# A minibinder interface on the NlpE-like protein

The target is the NlpE-like protein from Flavobacteriaceae.

Target sequence: MKSKNIIQIVMVAFFMLTLSSFKNIQNAKTITAVFDGAEDYGYNFIFTNDDEDERTITFQNINNDVLKSFDLNSDALIGTKMKVTYTTEILVEEDEDGFEIETEASTITKLEKVK

Starting minibinder sequence: SEEEQEEVRRFLRRVLPVIRRIVAIVEIVVELFGDDNPDLVIRVIRIALIIVRELIREAIARSRQNIQQNEDIQDMLDEHHRLKEMLRRLERAQ

Backbone model:
């Protein structure tokens, strides 16, 4: 009887751990865009919006393992169409007057070439 | 502060039209001279890219906001892309 309750608790804990991992995946977004070069402020990509207009999207950071696979710091990949997976964080900083500023910073977590 | 934010907005509203005028002039130069003197036109575009890049860098530094949340900065980045596309097109034609 008591061992049955322990098994139930372990299974619930396992599902909770699984759900936490799934929640992290669901916070990531994926778009298709063309790489347009790196600047000191970020990595620029061009996507086509719903009105068929090209717009720039800029990612501030990139995971090191992704950068090892796709060297965005060189010009070689400019013009390459990619599927870009990224996460966005809210950062809280202080301005020069000491007031809090909330900014968003986006990090590339996965890149795939699109044919 | 509200005063600092308004000064930044004023700065961005002045810079964006300057970038747009540079791009418009480059477009005219490409149309008029791109076939006859592509090396000169490429040089003009590269100078424009240096100027526009520095203006964007300053705009981003002053705004201190996420780039995606500022429409004027987004428009500046789109103009910068247009210059890069004009350069790429001419270099491919060589």
């Amino acid at each position: 009887m008591k061992s049955k309750n322990i098994i139930q608790i372990v299974m619930v804990a396992f599902f909770m751990l699984t759900l936490s991992s799934f929640k992290n995946i669901q916070n990531a977004k994926t778009i298709t865009a063309v790489f347009d070069g790196a600047e000191d402020y970020g990595y620029n990509f061009i996507f086509t919006n719903d009105d068929e207009d090209e717009r720039t999207i800029t990612f501030q950071n990139i995971n090191n393992d992704v950068l090892k696979s796709f060297d965005l710091n060189s010009d070689a990949l400019i013009g390459t169409k990619m599927k870009v997976t990224y996460t966005t964080e809210i950062l809280v900083e202080e301005d020069e007057d000491g007031f809090e500023i909330e900014t968003e910073a986006s990090t590339i977590t996965k890149l795939e070439k699109v044919k | 502060s509200e005063e600092e934010q308004e000064e930044v907005r004023r700065f961005l509203r002045r810079v964006l039209p300057v970038i747009r005028r540079i791009v418009a002039i480059v477009e005219i130069v490409v149309e008029l001279f791109g076939d006859d003197n592509p090396d000169l036109v490429i040089r003009v575009i590269r100078i424009a890219l240096i100027i526009v890049r520095e203006l964007i860098r300053e705009a981003i530094a002053r705004s201190r906001q996420n780039i995606q949340q500022n429409e004027d900065i987004q428009d500046m980045l789109d103009e910068h892309h247009r210059l890069k596309e004009m350069l790429r097109r001419l270099e491919r034609a060589q």

All structures and binding effects described here are computed estimates, and only experiments could confirm them.

## Helices 2 and 3 at the acidic edge

The first round evaluated Arg57 to Glu on helix 2 of the binder. This variant was predicted to bind more weakly than the starting design, which stayed the current lead. In the lead, the binder's Arg57 packed on the target's Asp40 and formed a salt bridge with it. Glu57 instead sat close to two target residues of its own charge, Glu39 and Asp40, while resting against the target's Tyr41. The likely reason is electrostatic: an attraction was replaced by a repulsion, and the new contact with Tyr41 did not make up for it.

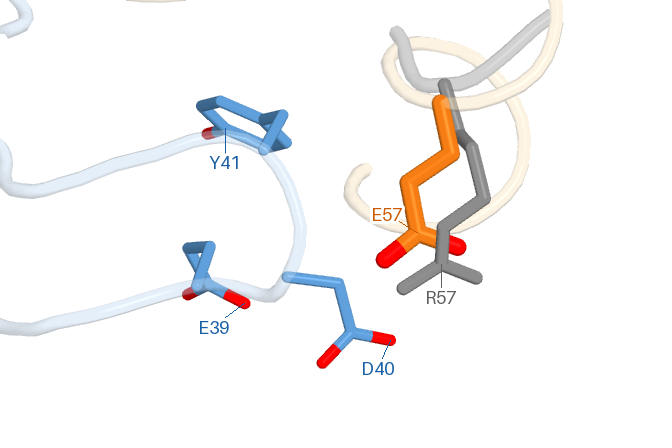
Close-up of Arg57 to Glu, with the old side chain in gray, the new one in orange and the target's Glu39, Asp40 and Tyr41 in blue. These views use one predicted model apiece and draw its polar contacts as dashes; only those that persist from model to model count as bonds in the text.

The next round combined two substitutions on helix 3 of the binder, Leu77 to Met and Lys84 to His. Together they were a large predicted loss for binding, and the lead was unchanged. Leu77 had packed on the target's Tyr41 and Thr56, while Lys84 had paired with the target's Asp36 through a salt bridge and a hydrogen bond to its backbone. The model could not place the double variant reliably, so there were no new contacts to compare. Nor can the loss be assigned to either substitution from this round.

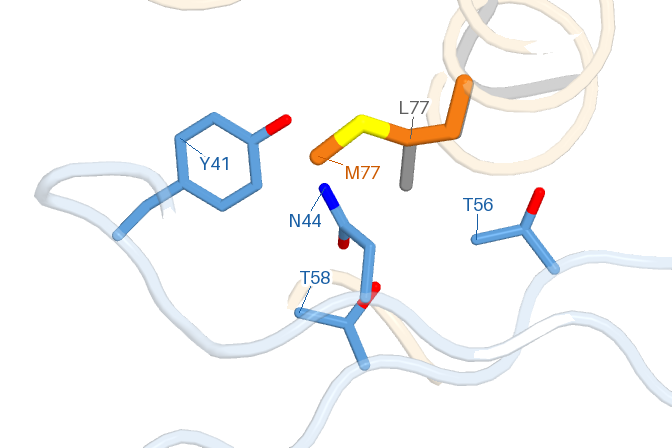
Close-up of Leu77 to Met, laid onto the earlier design's pose, with the target's Tyr41, Asn44, Thr56 and Thr58.

Lys84 to Leu was then made alone. The variant was predicted to bind the target far less tightly than the current lead, and it was not carried forward. The lysine's salt bridge and hydrogen bond to the target's Asp36 were again at stake, and again no trustworthy placement emerged for the new side chain. Leucine has no charge to offer an aspartate, which probably accounts for at least part of the drop.

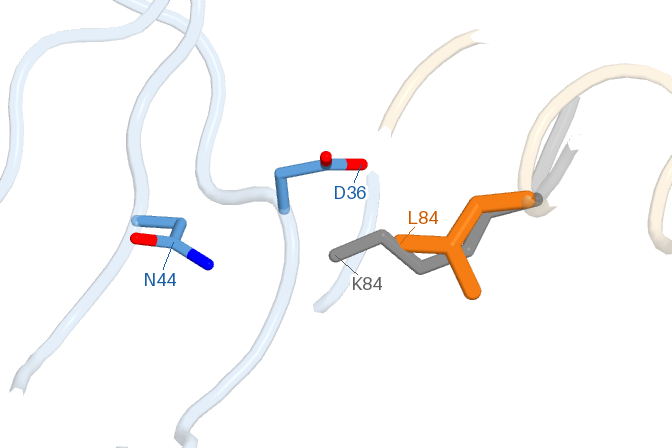
Close-up of Lys84 to Leu, with the target's Asp36 and Asn44.

## The loop between helices 2 and 3

The Gln65 to Gly substitution, in the loop joining helices 2 and 3 of the binder, was predicted to enhance affinity for the target by a large margin, and it became the current lead. Residue 65 itself explains little, since both glutamine and glycine made only marginal contact with the target's Thr103. The changes lay nearby and farther off. The binder's Gln68 gained a hydrogen bond to the target's Gln60, and its Arg88 gained one to the backbone of Asp36. In exchange, the binder's Asn66 no longer packed on the target's Glu104, nor Gln68 on Ile57. Glycine is small and flexible, so it may have let the loop settle differently, but the contacts do not prove this.

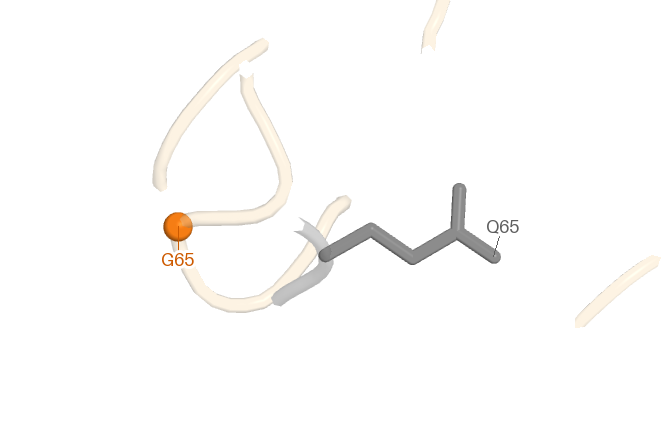
Close-up of Gln65 to Gly, with the old binder laid onto the new pose and no target residue close enough to be drawn.

## Helix 3 and the start of helix 1

Leu77 to Phe, on helix 3 of the binder, was evaluated next. The variant was predicted to bind much more weakly than the current lead, which was kept. Phe77 still packed on the target's Tyr41 and Thr56, and it added Thr58. Around it, however, the binder's Ile67 lost its packing on Thr58, Gln68 lost its hydrogen bond to Gln60 while coming to pack on Glu104, and Arg88 lost its hydrogen bond to the backbone of Asp36. The bulkier ring probably crowded its neighbors, making more contact at one position at the expense of others.

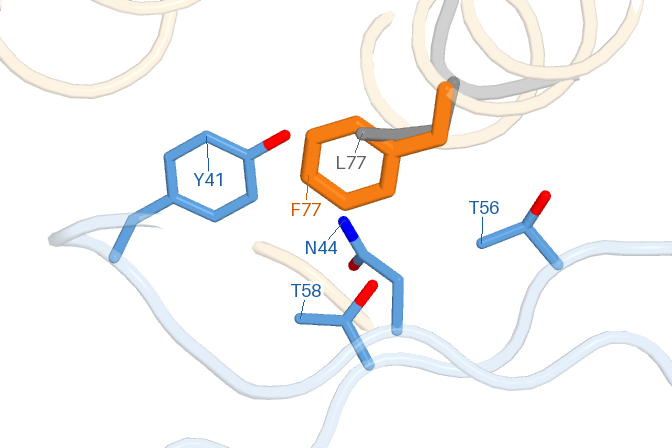
Close-up of Leu77 to Phe, with the target's Tyr41, Asn44, Thr56 and Thr58.

Arg89 to Glu, farther along the same helix, was predicted to be a non-event for binding, and the lead stood. Neither side chain held a steady contact with the target. Even a full reversal of charge may matter little at a position that does not touch the partner.

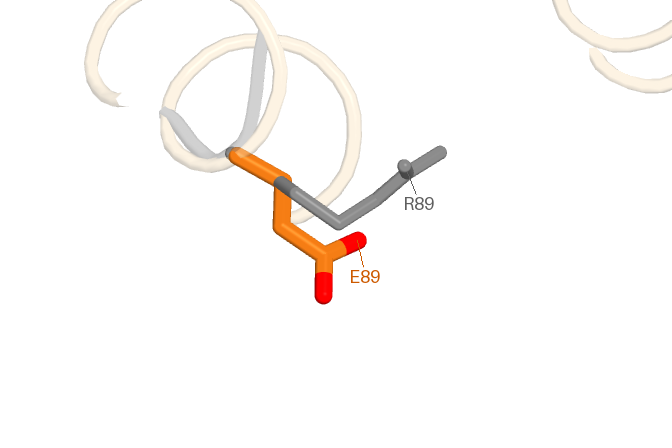
Close-up of Arg89 to Glu, with no target residue close enough to be drawn.

The following round took Glu4 to Asp on helix 1 of the binder. It was predicted to bind about as tightly as the current lead and was not adopted. Glu4 had sat near the target's Asp95 and Glu96, all of them acidic, whereas the shorter Asp4 had no steady contact. Easing this crowding of like charges brought no visible benefit, which suggests that it cost little in the first place.

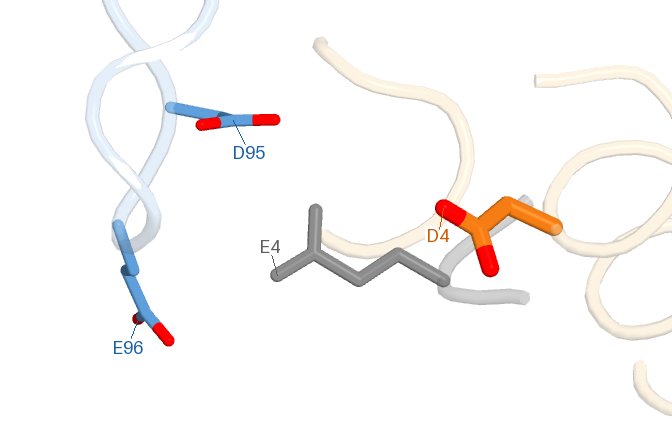
Close-up of Glu4 to Asp, with the target's Asp95 and Glu96.

## The loop again

Gln68 to Asn, in the loop of the binder, was predicted to enhance affinity for the target, and it was carried forward as the new lead. Both side chains formed a hydrogen bond to the backbone of the target's Thr58. The shorter asparagine gave up the bond to the target's Gln60, but the neighboring Asn66 of the binder gained one to the backbone of Glu104. Asparagine keeps the amide group in a smaller side chain, which may suit this stretch of loop better.

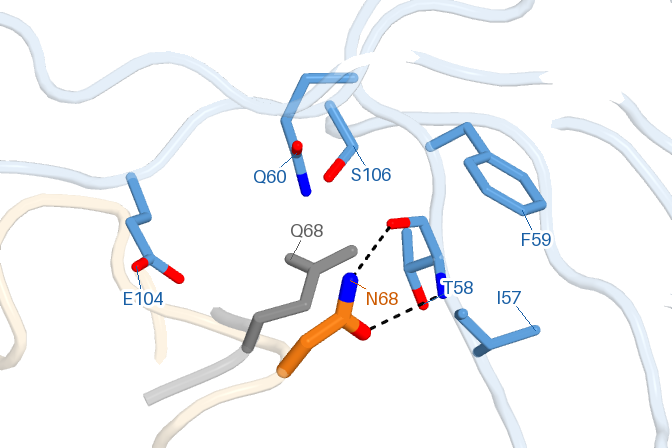
Close-up of Gln68 to Asn, with the target's Ile57, Thr58, Phe59, Gln60, Glu104 and Ser106.

## Helix 2 and helix 3 revisited

Two substitutions on helix 2 of the binder, Arg53 to Pro and Ile56 to Val, were evaluated together. The pair was predicted to bind more weakly than the current lead, which remained in place. Arg53 had packed on the target's Glu39 and formed a salt bridge with it, and Pro53 had no steady contact. Val56 still packed on the target's Tyr41, as Ile56 had. The binder's Arg88 also lost its hydrogen bond to the backbone of Asp36. The lost charge pairing is a plausible cause, and proline tends to disturb helices, but the two changes were not separated.

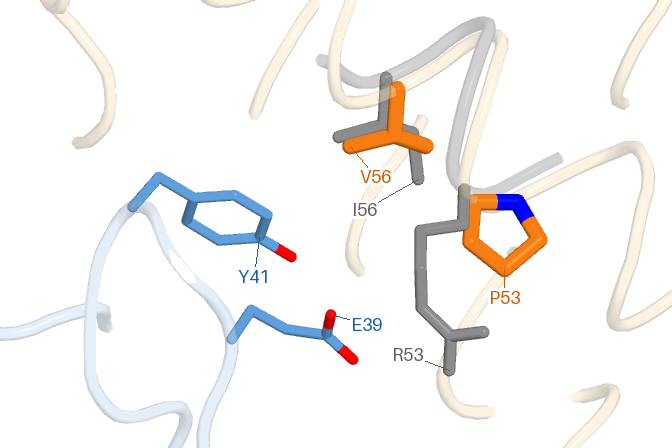
Close-up of Arg53 to Pro and Ile56 to Val, with the target's Glu39 and Tyr41.

Leu77 to Ile and Arg88 to Gln, both on helix 3 of the binder, came next. The combination was a large predicted loss for binding and was dropped. Ile77 packed on the target's Tyr41 and Thr56 just as Leu77 had. Arg88, by contrast, had held the target's Asp36 through a salt bridge and a hydrogen bond to its backbone, and Gln88 kept no steady contact. At the far end, the binder's Ser1 gained a hydrogen bond to the target's Asp97. The loss of charge at 88 is the more visible change, though a share for position 77 cannot be excluded.

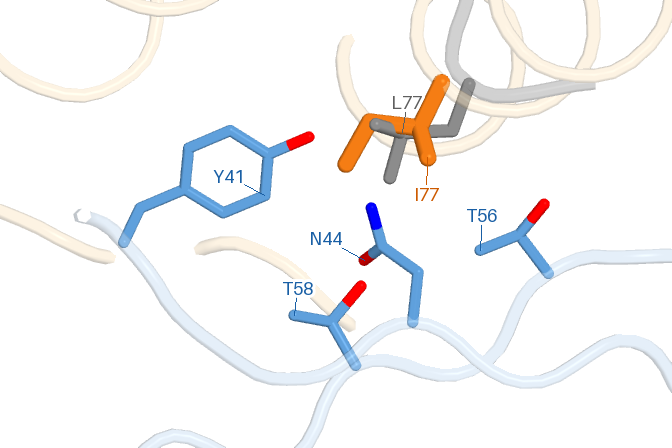
Close-up of Leu77 to Ile, with the target's Tyr41, Asn44, Thr56 and Thr58.

The Asp39 to Glu substitution, on helix 2 of the binder, was predicted to leave affinity about where it was, so the lead did not change. Neither acid had a steady contact with the target. The swap also preserved the charge, so little effect would be expected.

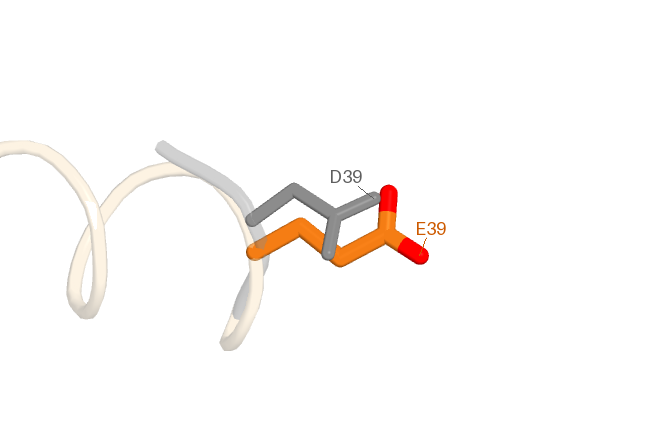
Close-up of Asp39 to Glu on the binder, with no target residue close enough to be drawn.

Ile56 to Arg and Arg57 to Ser were then introduced together on helix 2 of the binder. The variant was predicted to bind far more weakly than the current lead, which was retained. In that lead, Ile56 packed on the target's Tyr41, and Arg57 formed salt bridges with Glu39 and Asp40. The model gave no dependable placement for the new pair. Losing an apolar contact and a positive charge at once fits the result, but their shares remain unknown.

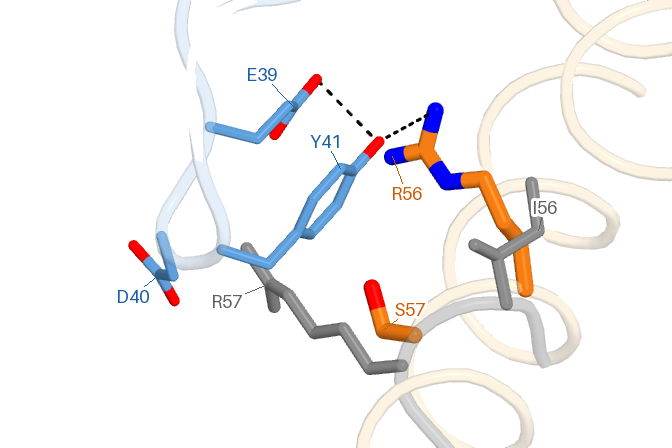
Close-up of Ile56 to Arg and Arg57 to Ser, with the target's Glu39, Asp40 and Tyr41.

## Loop positions 64, 69 and the start of helix 3

Arg64 to His, in the loop of the binder, was predicted to be neutral for binding and was not carried forward. Both residues packed on the target's Ile101. The backbone of His64 added a hydrogen bond to the target's Thr103, and the binder's Ser1 came to pack on Phe99. Neither addition translated into a predicted gain.

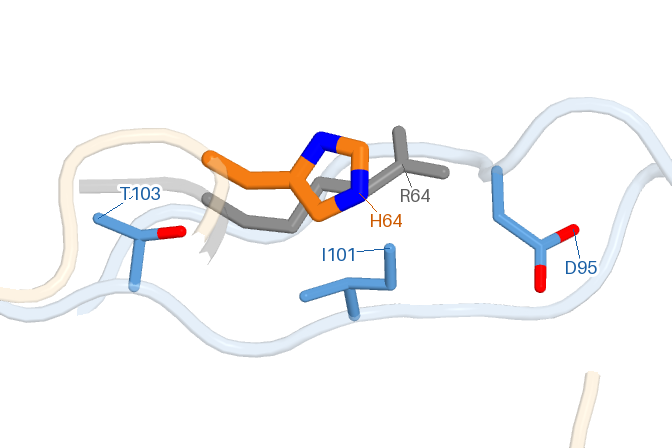
Close-up of Arg64 to His, with the target's Asp95, Ile101 and Thr103.

At the same position, Arg64 to Met was predicted to bind about as tightly as the current lead, which again stayed. Met64 kept the packing on the target's Ile101. An uncharged side chain thus seems to serve as well as arginine here.

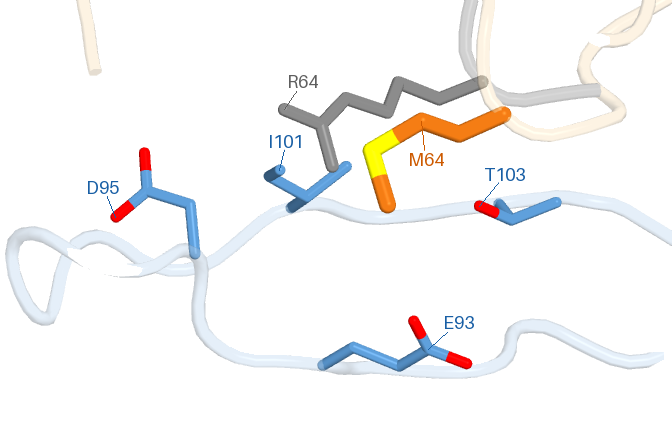
Close-up of Arg64 to Met, with the target's Glu93, Asp95, Ile101 and Thr103.

The next round joined Gln69 to Ser in the loop with Gln74 to Val on helix 3 of the binder. The pair was predicted to enhance affinity for the target, and it became the current lead. Ser69 kept the hydrogen bond to the target's Glu104 but not the packing that Gln69 had added. Residue 74 stayed at the margin, with slight contact to the target's Arg55 and Thr56 in either form. The backbone of the binder's Gly65 also gained a hydrogen bond to the target's Gln60. This may have helped, but the contacts do not show which substitution mattered.

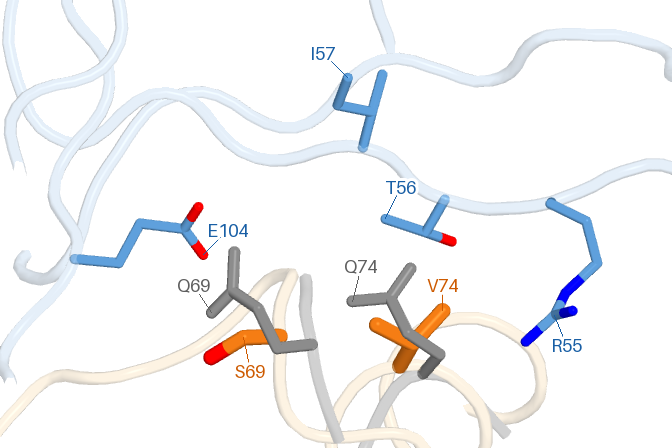
Close-up of Gln69 to Ser and Gln74 to Val, with the target's Arg55, Thr56, Ile57 and Glu104.

Arg64 to Gln was evaluated on this lead and was predicted to bind as strongly as it did, so it was not adopted. Gln64 made only slight contact with the target's Ile101 and Thr103, where Arg64 had packed on Ile101. The binder's Arg88 meanwhile came to pack on Ile78. Little appears to depend on the side chain at 64.

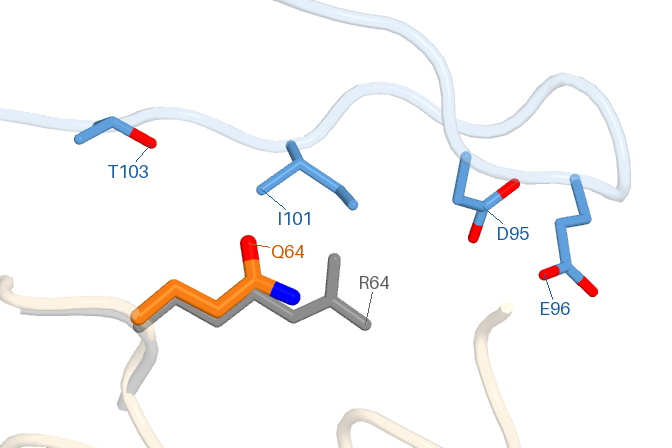
Close-up of Arg64 to Gln, with the target's Asp95, Glu96, Ile101 and Thr103.

The best design overall therefore carried Gln65 to Gly, Gln68 to Asn, Gln69 to Ser and Gln74 to Val, and it was predicted to bind far better than the starting design.

Final minibinder sequence: SEEEQEEVRRFLRRVLPVIRRIVAIVEIVVELFGDDNPDLVIRVIRIALIIVRELIREAIARSRGNINSNEDIVDMLDEHHRLKEMLRRLERAQ

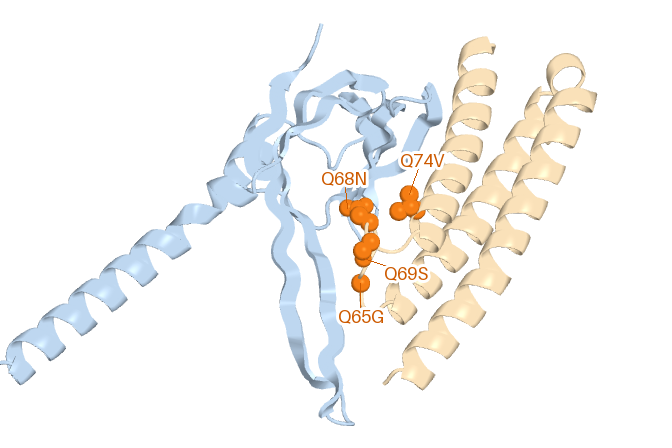
The whole final complex, with the target in pale blue, the binder in pale orange and the side chains that differ from the start as orange spheres.

## What this target wants from a binder

The predictions favor positive charge facing the target's acidic edge. Lys84 and Arg88 of the binder meet Asp36, while Arg53 and Arg57 meet Glu39 and Asp40. The evidence is clearest at 57, where glutamate alone weakened predicted binding, and at 84, where leucine alone did so severely. Changes at 53 and 88 were harmful only in combinations, so their separate weight is less certain.

Beside this edge, the target's Tyr41 calls for apolar side chains of moderate size. Ile56, Ile60, Ile67 and Leu77 of the binder supply them. Leucine is the safest choice at 77: phenylalanine alone was much worse, and methionine and isoleucine appeared only in losing pairs. The target's Arg55 is met by the binder's Asp75 and Asp78, a sensible charge match that was never tested.

In the loop, compact residues are favored: glycine at 65 and asparagine at 68, with serine at 69 supported only alongside valine at 74. Position 64 tolerated arginine, histidine, methionine and glutamine alike, and substitutions at 39 and 89, away from the target, changed little. The choices to avoid are acidic residues facing Glu39 and Asp40, loss of the lysine opposite Asp36, and a bulky ring at 77.